Designing a minibinder for a vacuolar ATPase F subunit

The target is the F subunit of a vacuolar H+-transporting two-sector ATPase from a Gammaproteobacteria bacterium. Its binding site combines helical surfaces, hydrophobic strand residues and neighbouring loops.

Target sequence: MSVAEFIGDEVSAAGFRLCGIDVHITDGSDVIALIQQARERASLVLVSSSAVQDLNSADLDALLADIEPPVLVVPDVRGRHEVPDIVPRVHQQLGMLE

Starting binder sequence: SAAVVVAVLAIYIFRDDEPLAIEREVRYLDDGRVDVDARVTRGGEVTERHETMRVDDLDEEDVDAPPRSIETLIRPGRPVAVRVVFVFRRADHN

The 94-residue binder lays its strands against the target's helix around F16, strand residues L44, L46, L72 and V74, and the loop from P75 to R80. Every structure and effect here is a computed prediction, with no binding measured. Each variant is compared with the parent sequence, the best design up to that point, and all substitutions are in the binder.

Q: The first variant has V to Y at position 26 and R to M at position 49. Both are strand residues: the valine grazes target V77 and the arginine rests on target L18. What happens?

A: The pair is predicted to be deleterious and is dropped. No reliable bound arrangement emerges. Tyrosine may be too bulky, but either substitution could be responsible.

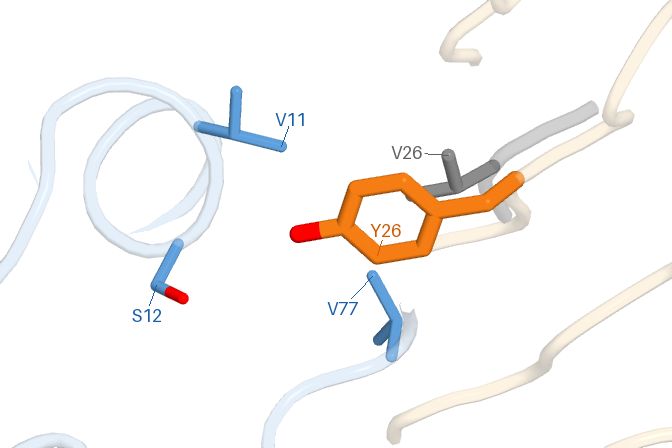
V to Y at position 26, overlaid on the parent's pose near target V11, S12 and V77, with the old side chain gray, the new one orange and target residues blue. Throughout, dashed lines are the polar contacts of just the one model drawn; the description keeps to bonds found in a majority of the models.

Q: Binder L9, in the first strand, contacts target V74. How does L to I at position 9 fare?

A: Predicted affinity decreases, so leucine stays. The binder's placement becomes uncertain. Isoleucine is equally hydrophobic but branches nearer the backbone, which suggests that shape matters here.

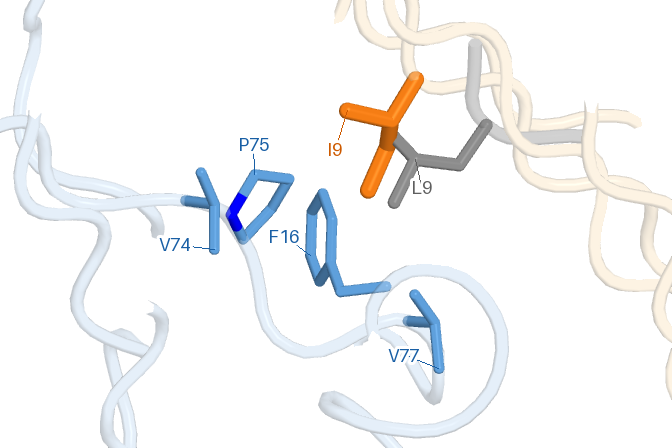
L to I at position 9, with target F16, V74, P75 and V77.

Q: Binder R24, in the second strand, hydrogen bonds to the backbone of target S12 and lies against G15, while the binder's loop residue P66 has no lasting contact. What about R to F at position 24 with P to R at position 66?

A: This variant outperforms in silico and becomes the parent sequence. F24 covers target S12, G15 and F16, and R66 stays clear of the interface. Binder V26 and V36 gain contacts with target V11 and L18, respectively, and binder E51 forms a salt bridge with target R17. A flat ring plausibly suits the helix surface left open by glycine, though neither substitution is tested alone.

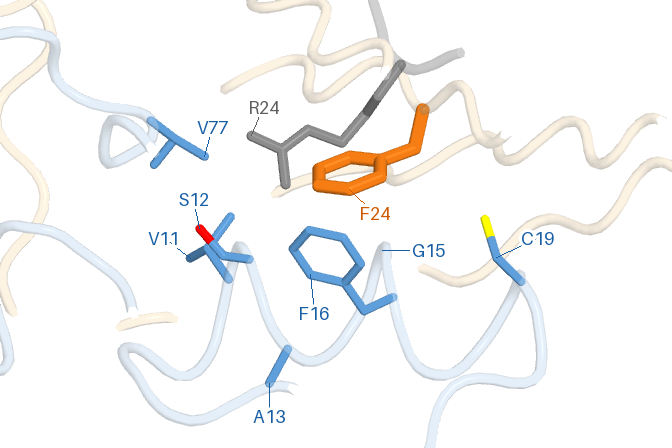
R to F at position 24, with target S12, G15 and F16.

Q: Next come L to R at position 20, R to K at position 49, E to D at position 51 and I to F at position 70, all in strands. Binder L20 and I70 graze target V3 and P75, respectively. Binder R49 and E51 touch target L18, and E51 pairs with R17. What is the effect?

A: The combination is expected to hurt and is set aside. F70 reaches target V74 and P75, R20 still skims V3, and K49 and D51 keep L18. The salt bridge disappears, however, perhaps because aspartate is too short. Binder I11 also loses target F16, so the cost may be shared.

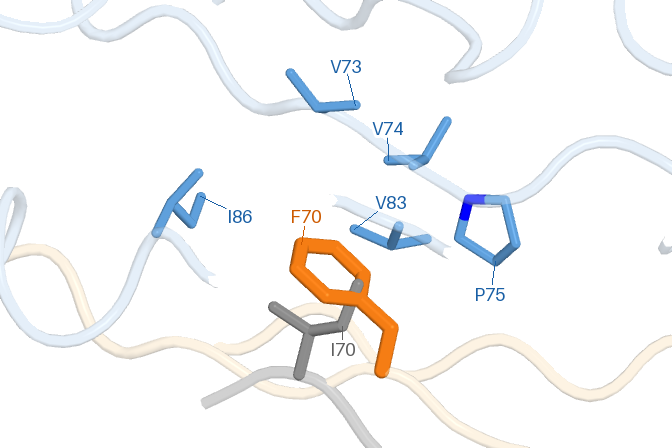
I to F at position 70, with target V73, V74 and P75.

Q: Binder E23 brushes target C19, F24 covers the helix at G15, loop residue L73 meets target H91 and L94, and F86, in the sixth strand, touches target P75. What follows from E to D at position 23, F to G at position 24, L to M at position 73 and F to V at position 86?

A: The variant scores far below the parent sequence and is discarded. It has no dependable docked structure. Glycine removes the ring and tends to destabilize strands, making it a likely but unproven culprit.

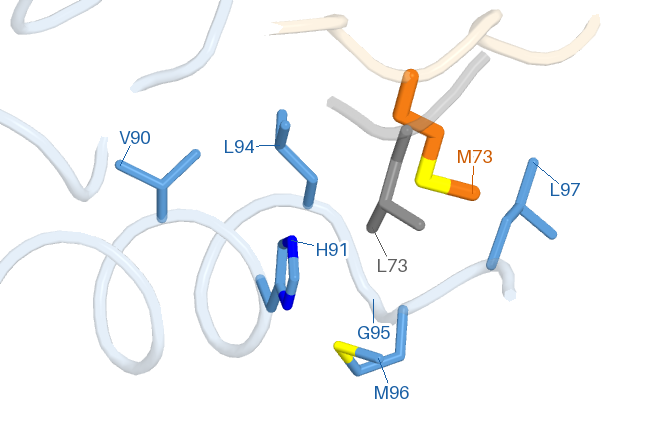
L to M at position 73, with target H91 and L94.

Q: What does F to I at position 86 do by itself, where the ring touches target P75?

A: It is predicted to be neutral, and phenylalanine stays. I86 contacts target V74 and P75, so a smaller hydrophobic side chain apparently serves about as well.

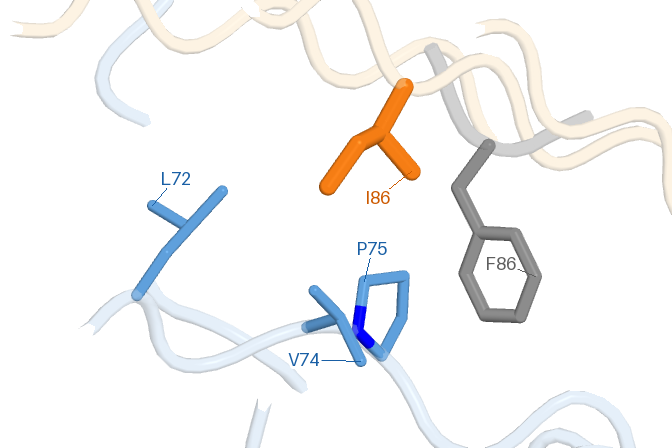
F to I at position 86, with the parent overlaid on the new pose near target L72, V74 and P75.

Q: And what if that ring beside target P75 gives way to a charge, with F to R at position 86?

A: Predicted affinity is again about unchanged, and the parent sequence stands. R86 makes no persistent contact, and a few contacts shift elsewhere. Position 86 seems to contribute little in this background.

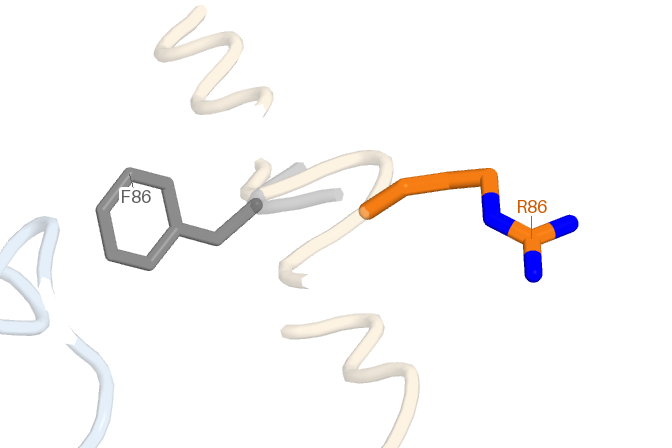
F to R at position 86, with the parent overlaid on the new pose and no target residue near enough to draw.

Q: Binder Y28, in the second strand, has no stable target contact in the parent sequence. Does Y to F at position 28 matter?

A: It is predicted to be beneficial and is kept. F28 settles against target V77 and R78, and binder I74 gains target P70. Without its hydroxyl, the ring probably sits more easily against valine and the hydrocarbon stem of arginine.

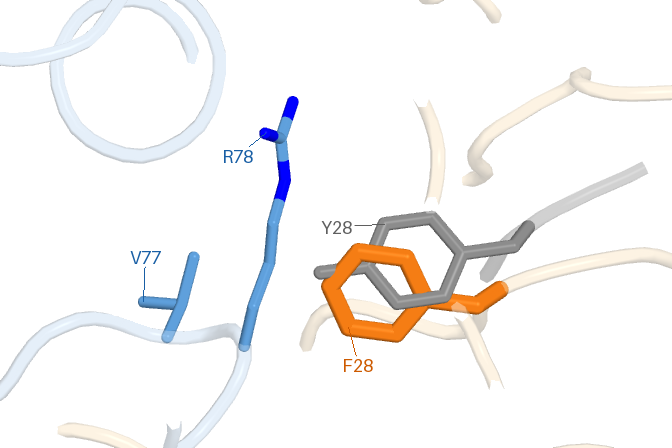
Y to F at position 28, with target V77 and R78.

Q: The binder's loop residue R15 hydrogen bonds to the backbone of target S2 and touches V3. How does R to L at position 15 compare?

A: It scores level with the parent sequence and is not adopted. Leucine keeps the V3 contact but cannot make the hydrogen bond, which therefore seems dispensable.

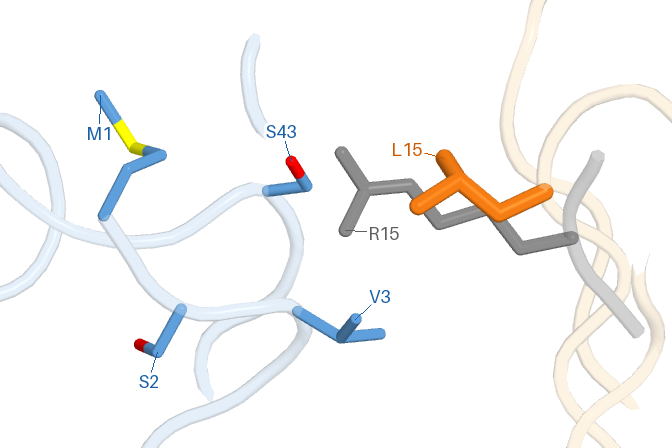
R to L at position 15, with target S2, V3 and S43.

Q: Binder M53, in the fourth strand, lies against target E10 and V11. What comes of M to I at position 53?

A: The predicted effect is neutral, so methionine remains. I53 touches target A14 instead, apparently trading one patch of helix for a comparable one.

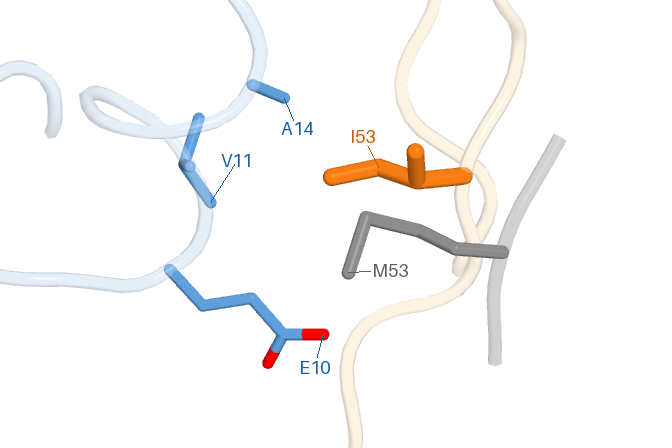
M to I at position 53, with target E10, V11 and A14.

Q: In the sixth strand, binder F88 meets target V77, R78 and G79. What does F to M at position 88 bring?

A: Predicted affinity increases, and M88 joins the parent sequence. It touches target R78 and G79. The contacts alone do not explain the gain, though a flexible side chain may fit this loop more comfortably than a rigid ring.

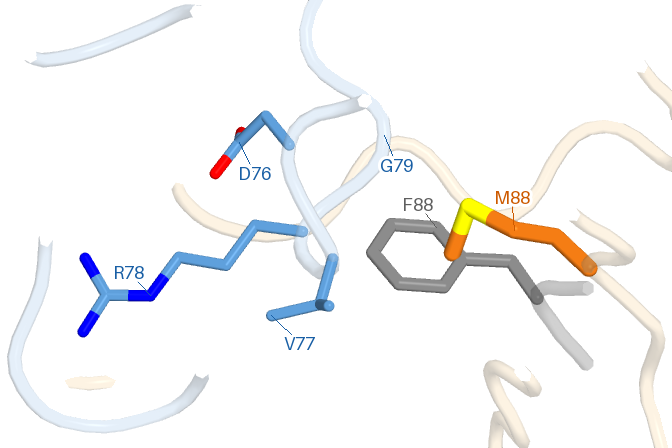
F to M at position 88, with target V77, R78 and G79.

Q: Consider I to V at position 11, I to L at position 22, V to S at position 40 and E to T at position 71. In the strands, binder I11 touches target F16 and L46, I22 touches F16 and C19, and V40 touches C19. The binder's loop residue E71 skims target V90. How does the set do?

A: It scores above the parent sequence, and all four are carried forward. Binder V11 keeps the same partners, while L22 adds target I21. S40 hydrogen bonds to the backbone of target C19, and the backbone of T71 bonds to target H91. Added polar links alongside preserved hydrophobic packing may explain the gain, but no single substitution can be credited.

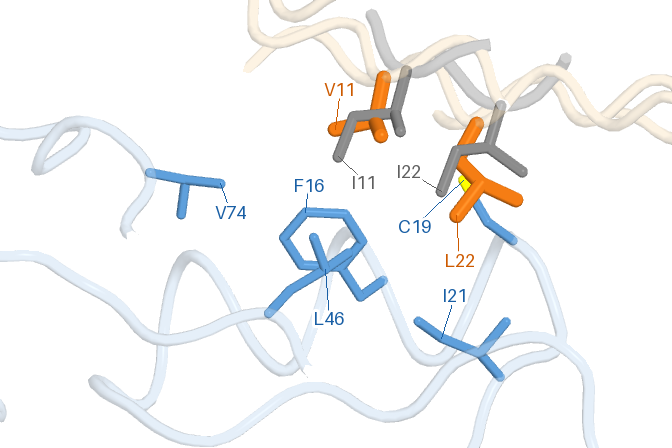
I to L at position 22 and I to V at position 11, with target F16, C19, I21 and L46.

Q: The binder's loop residue D17 has no regular partner on the target. What about D to G at position 17?

A: It is expected neither to help nor to hurt, and is left out. Glycine also stays off the target, consistent with a position outside the interface.

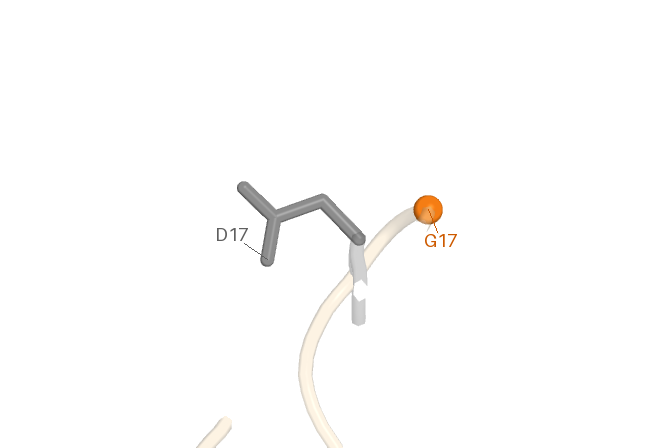
D to G at position 17, with no target residue near enough to draw.

Q: Binder V11 contacts target F16 and L46, and binder V36, in the third strand, contacts target A14 and L18. What happens with V to T at position 11 and V to R at position 36?

A: Predicted affinity decreases sharply, and both valines stay. The model cannot place the binder with confidence. Each substitution puts a polar group against a nonpolar patch, and arginine adds bulk, so either could be at fault.

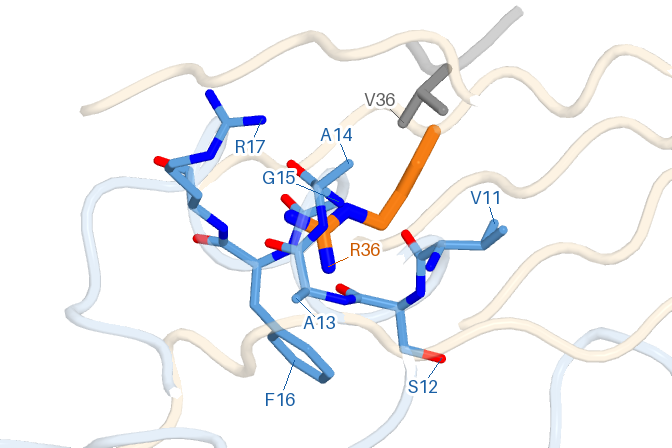
V to R at position 36, overlaid on the parent's pose near target A14, G15 and R17.

Q: The binder's loop residue V55 touches target E10, and its strand residue V84 only brushes target V74 and P75. How do V to W at position 55 and V to W at position 84 fare together?

A: They underperform badly in silico and are not kept. W55 reaches target V11 and R78, and W84 reaches target L46, L72 and V74. Yet binder F28 loses target V77 and binder M53 loses target A14, suggesting that the large rings disturb the existing fit.

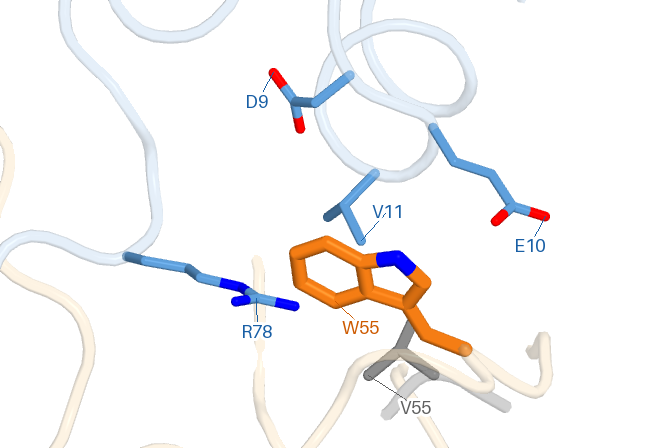
V to W at position 55, with target E10, V11 and R78.

Q: Binder F28 contacts target V77 and R78, S69 grazes H91, L73 meets P70 and L72, and F86 meets P75 and V77. What results from F to L at position 28, S to R at position 69, L to M at position 73 and F to W at position 86?

A: The set is predicted to be strongly deleterious and is dropped. L28 and R69 find no steady partner, M73 exchanges target L72 for L94, and W86 retains only P75. Losing the ring at position 28 may matter, given its earlier benefit, but the causes cannot be separated.

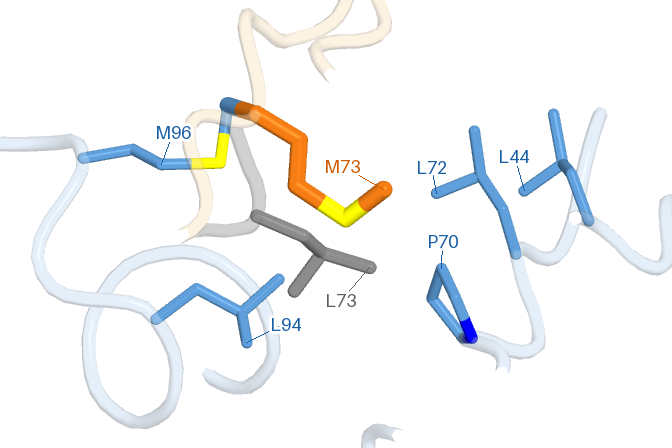
L to M at position 73, with target P70, L72 and L94.

Q: Binder L9 touches target F16 and V74, and S40 bonds to target C19. In the binder's loops, D62 skims target R78 and R80, and R75 skims target I67, E68 and P70. What about L to E at position 9, S to T at position 40, D to T at position 62 and R to K at position 75?

A: This variant scores far below the parent sequence, which is retained. No trustworthy complex is predicted. Burying a charge at position 9, where even isoleucine fares worse, is the likeliest cause, although the other substitutions may contribute.

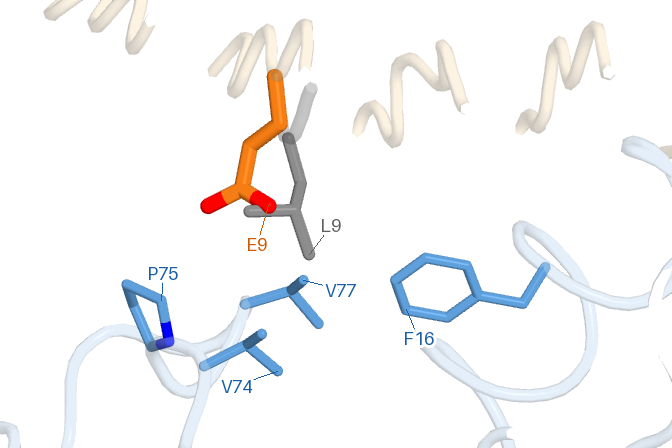
L to E at position 9, overlaid on the parent's pose near target F16 and V74.

The best design overall carries the kept substitutions at positions 11, 22, 24, 28, 40, 66, 71 and 88. It scores far above the start, and its interface is predicted with confidence.

Final binder sequence: SAAVVVAVLAVYIFRDDEPLALEFEVRFLDDGRVDVDARSTRGGEVTERHETMRVDDLDEEDVDARPRSITTLIRPGRPVAVRVVFVMRRADHN

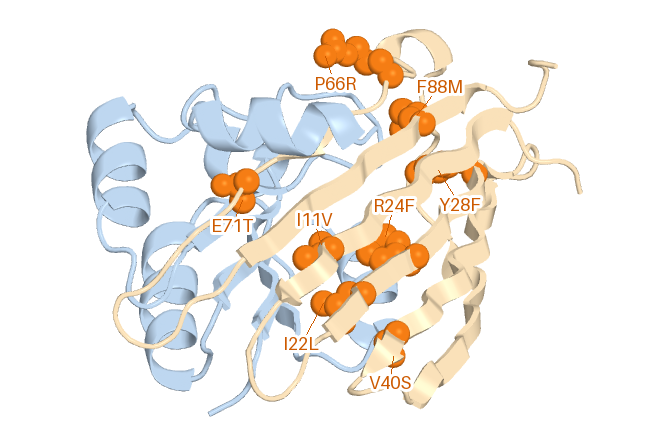
The final complex, with the target pale blue, the binder pale orange and side chains that differ from the start as orange spheres.

The predictions favor a mostly hydrophobic strand face of well-matched, moderate-sized side chains. Binder L9, V11 and L22 gather around target F16, F24 covers the helix at G15, and V36 meets target A14 and L18. Against target V77 to G79, the model prefers phenylalanine to tyrosine at position 28 and methionine to phenylalanine at position 88. These two preferences, and leucine over isoleucine at position 9, are the clearest because each is tested alone.

Polar links accompany the better designs: binder E51 with target R17, binder S40 with the backbone of target C19, and the backbone of binder T71 with target H91. Binder positions 15, 17, 53 and 86 tolerate the single substitutions tried. The combined variants argue, less directly, against polar or charged residues at positions 9, 11 and 36, removing the rings at 24 and 28, and crowding the interface with tryptophans at 55 and 84.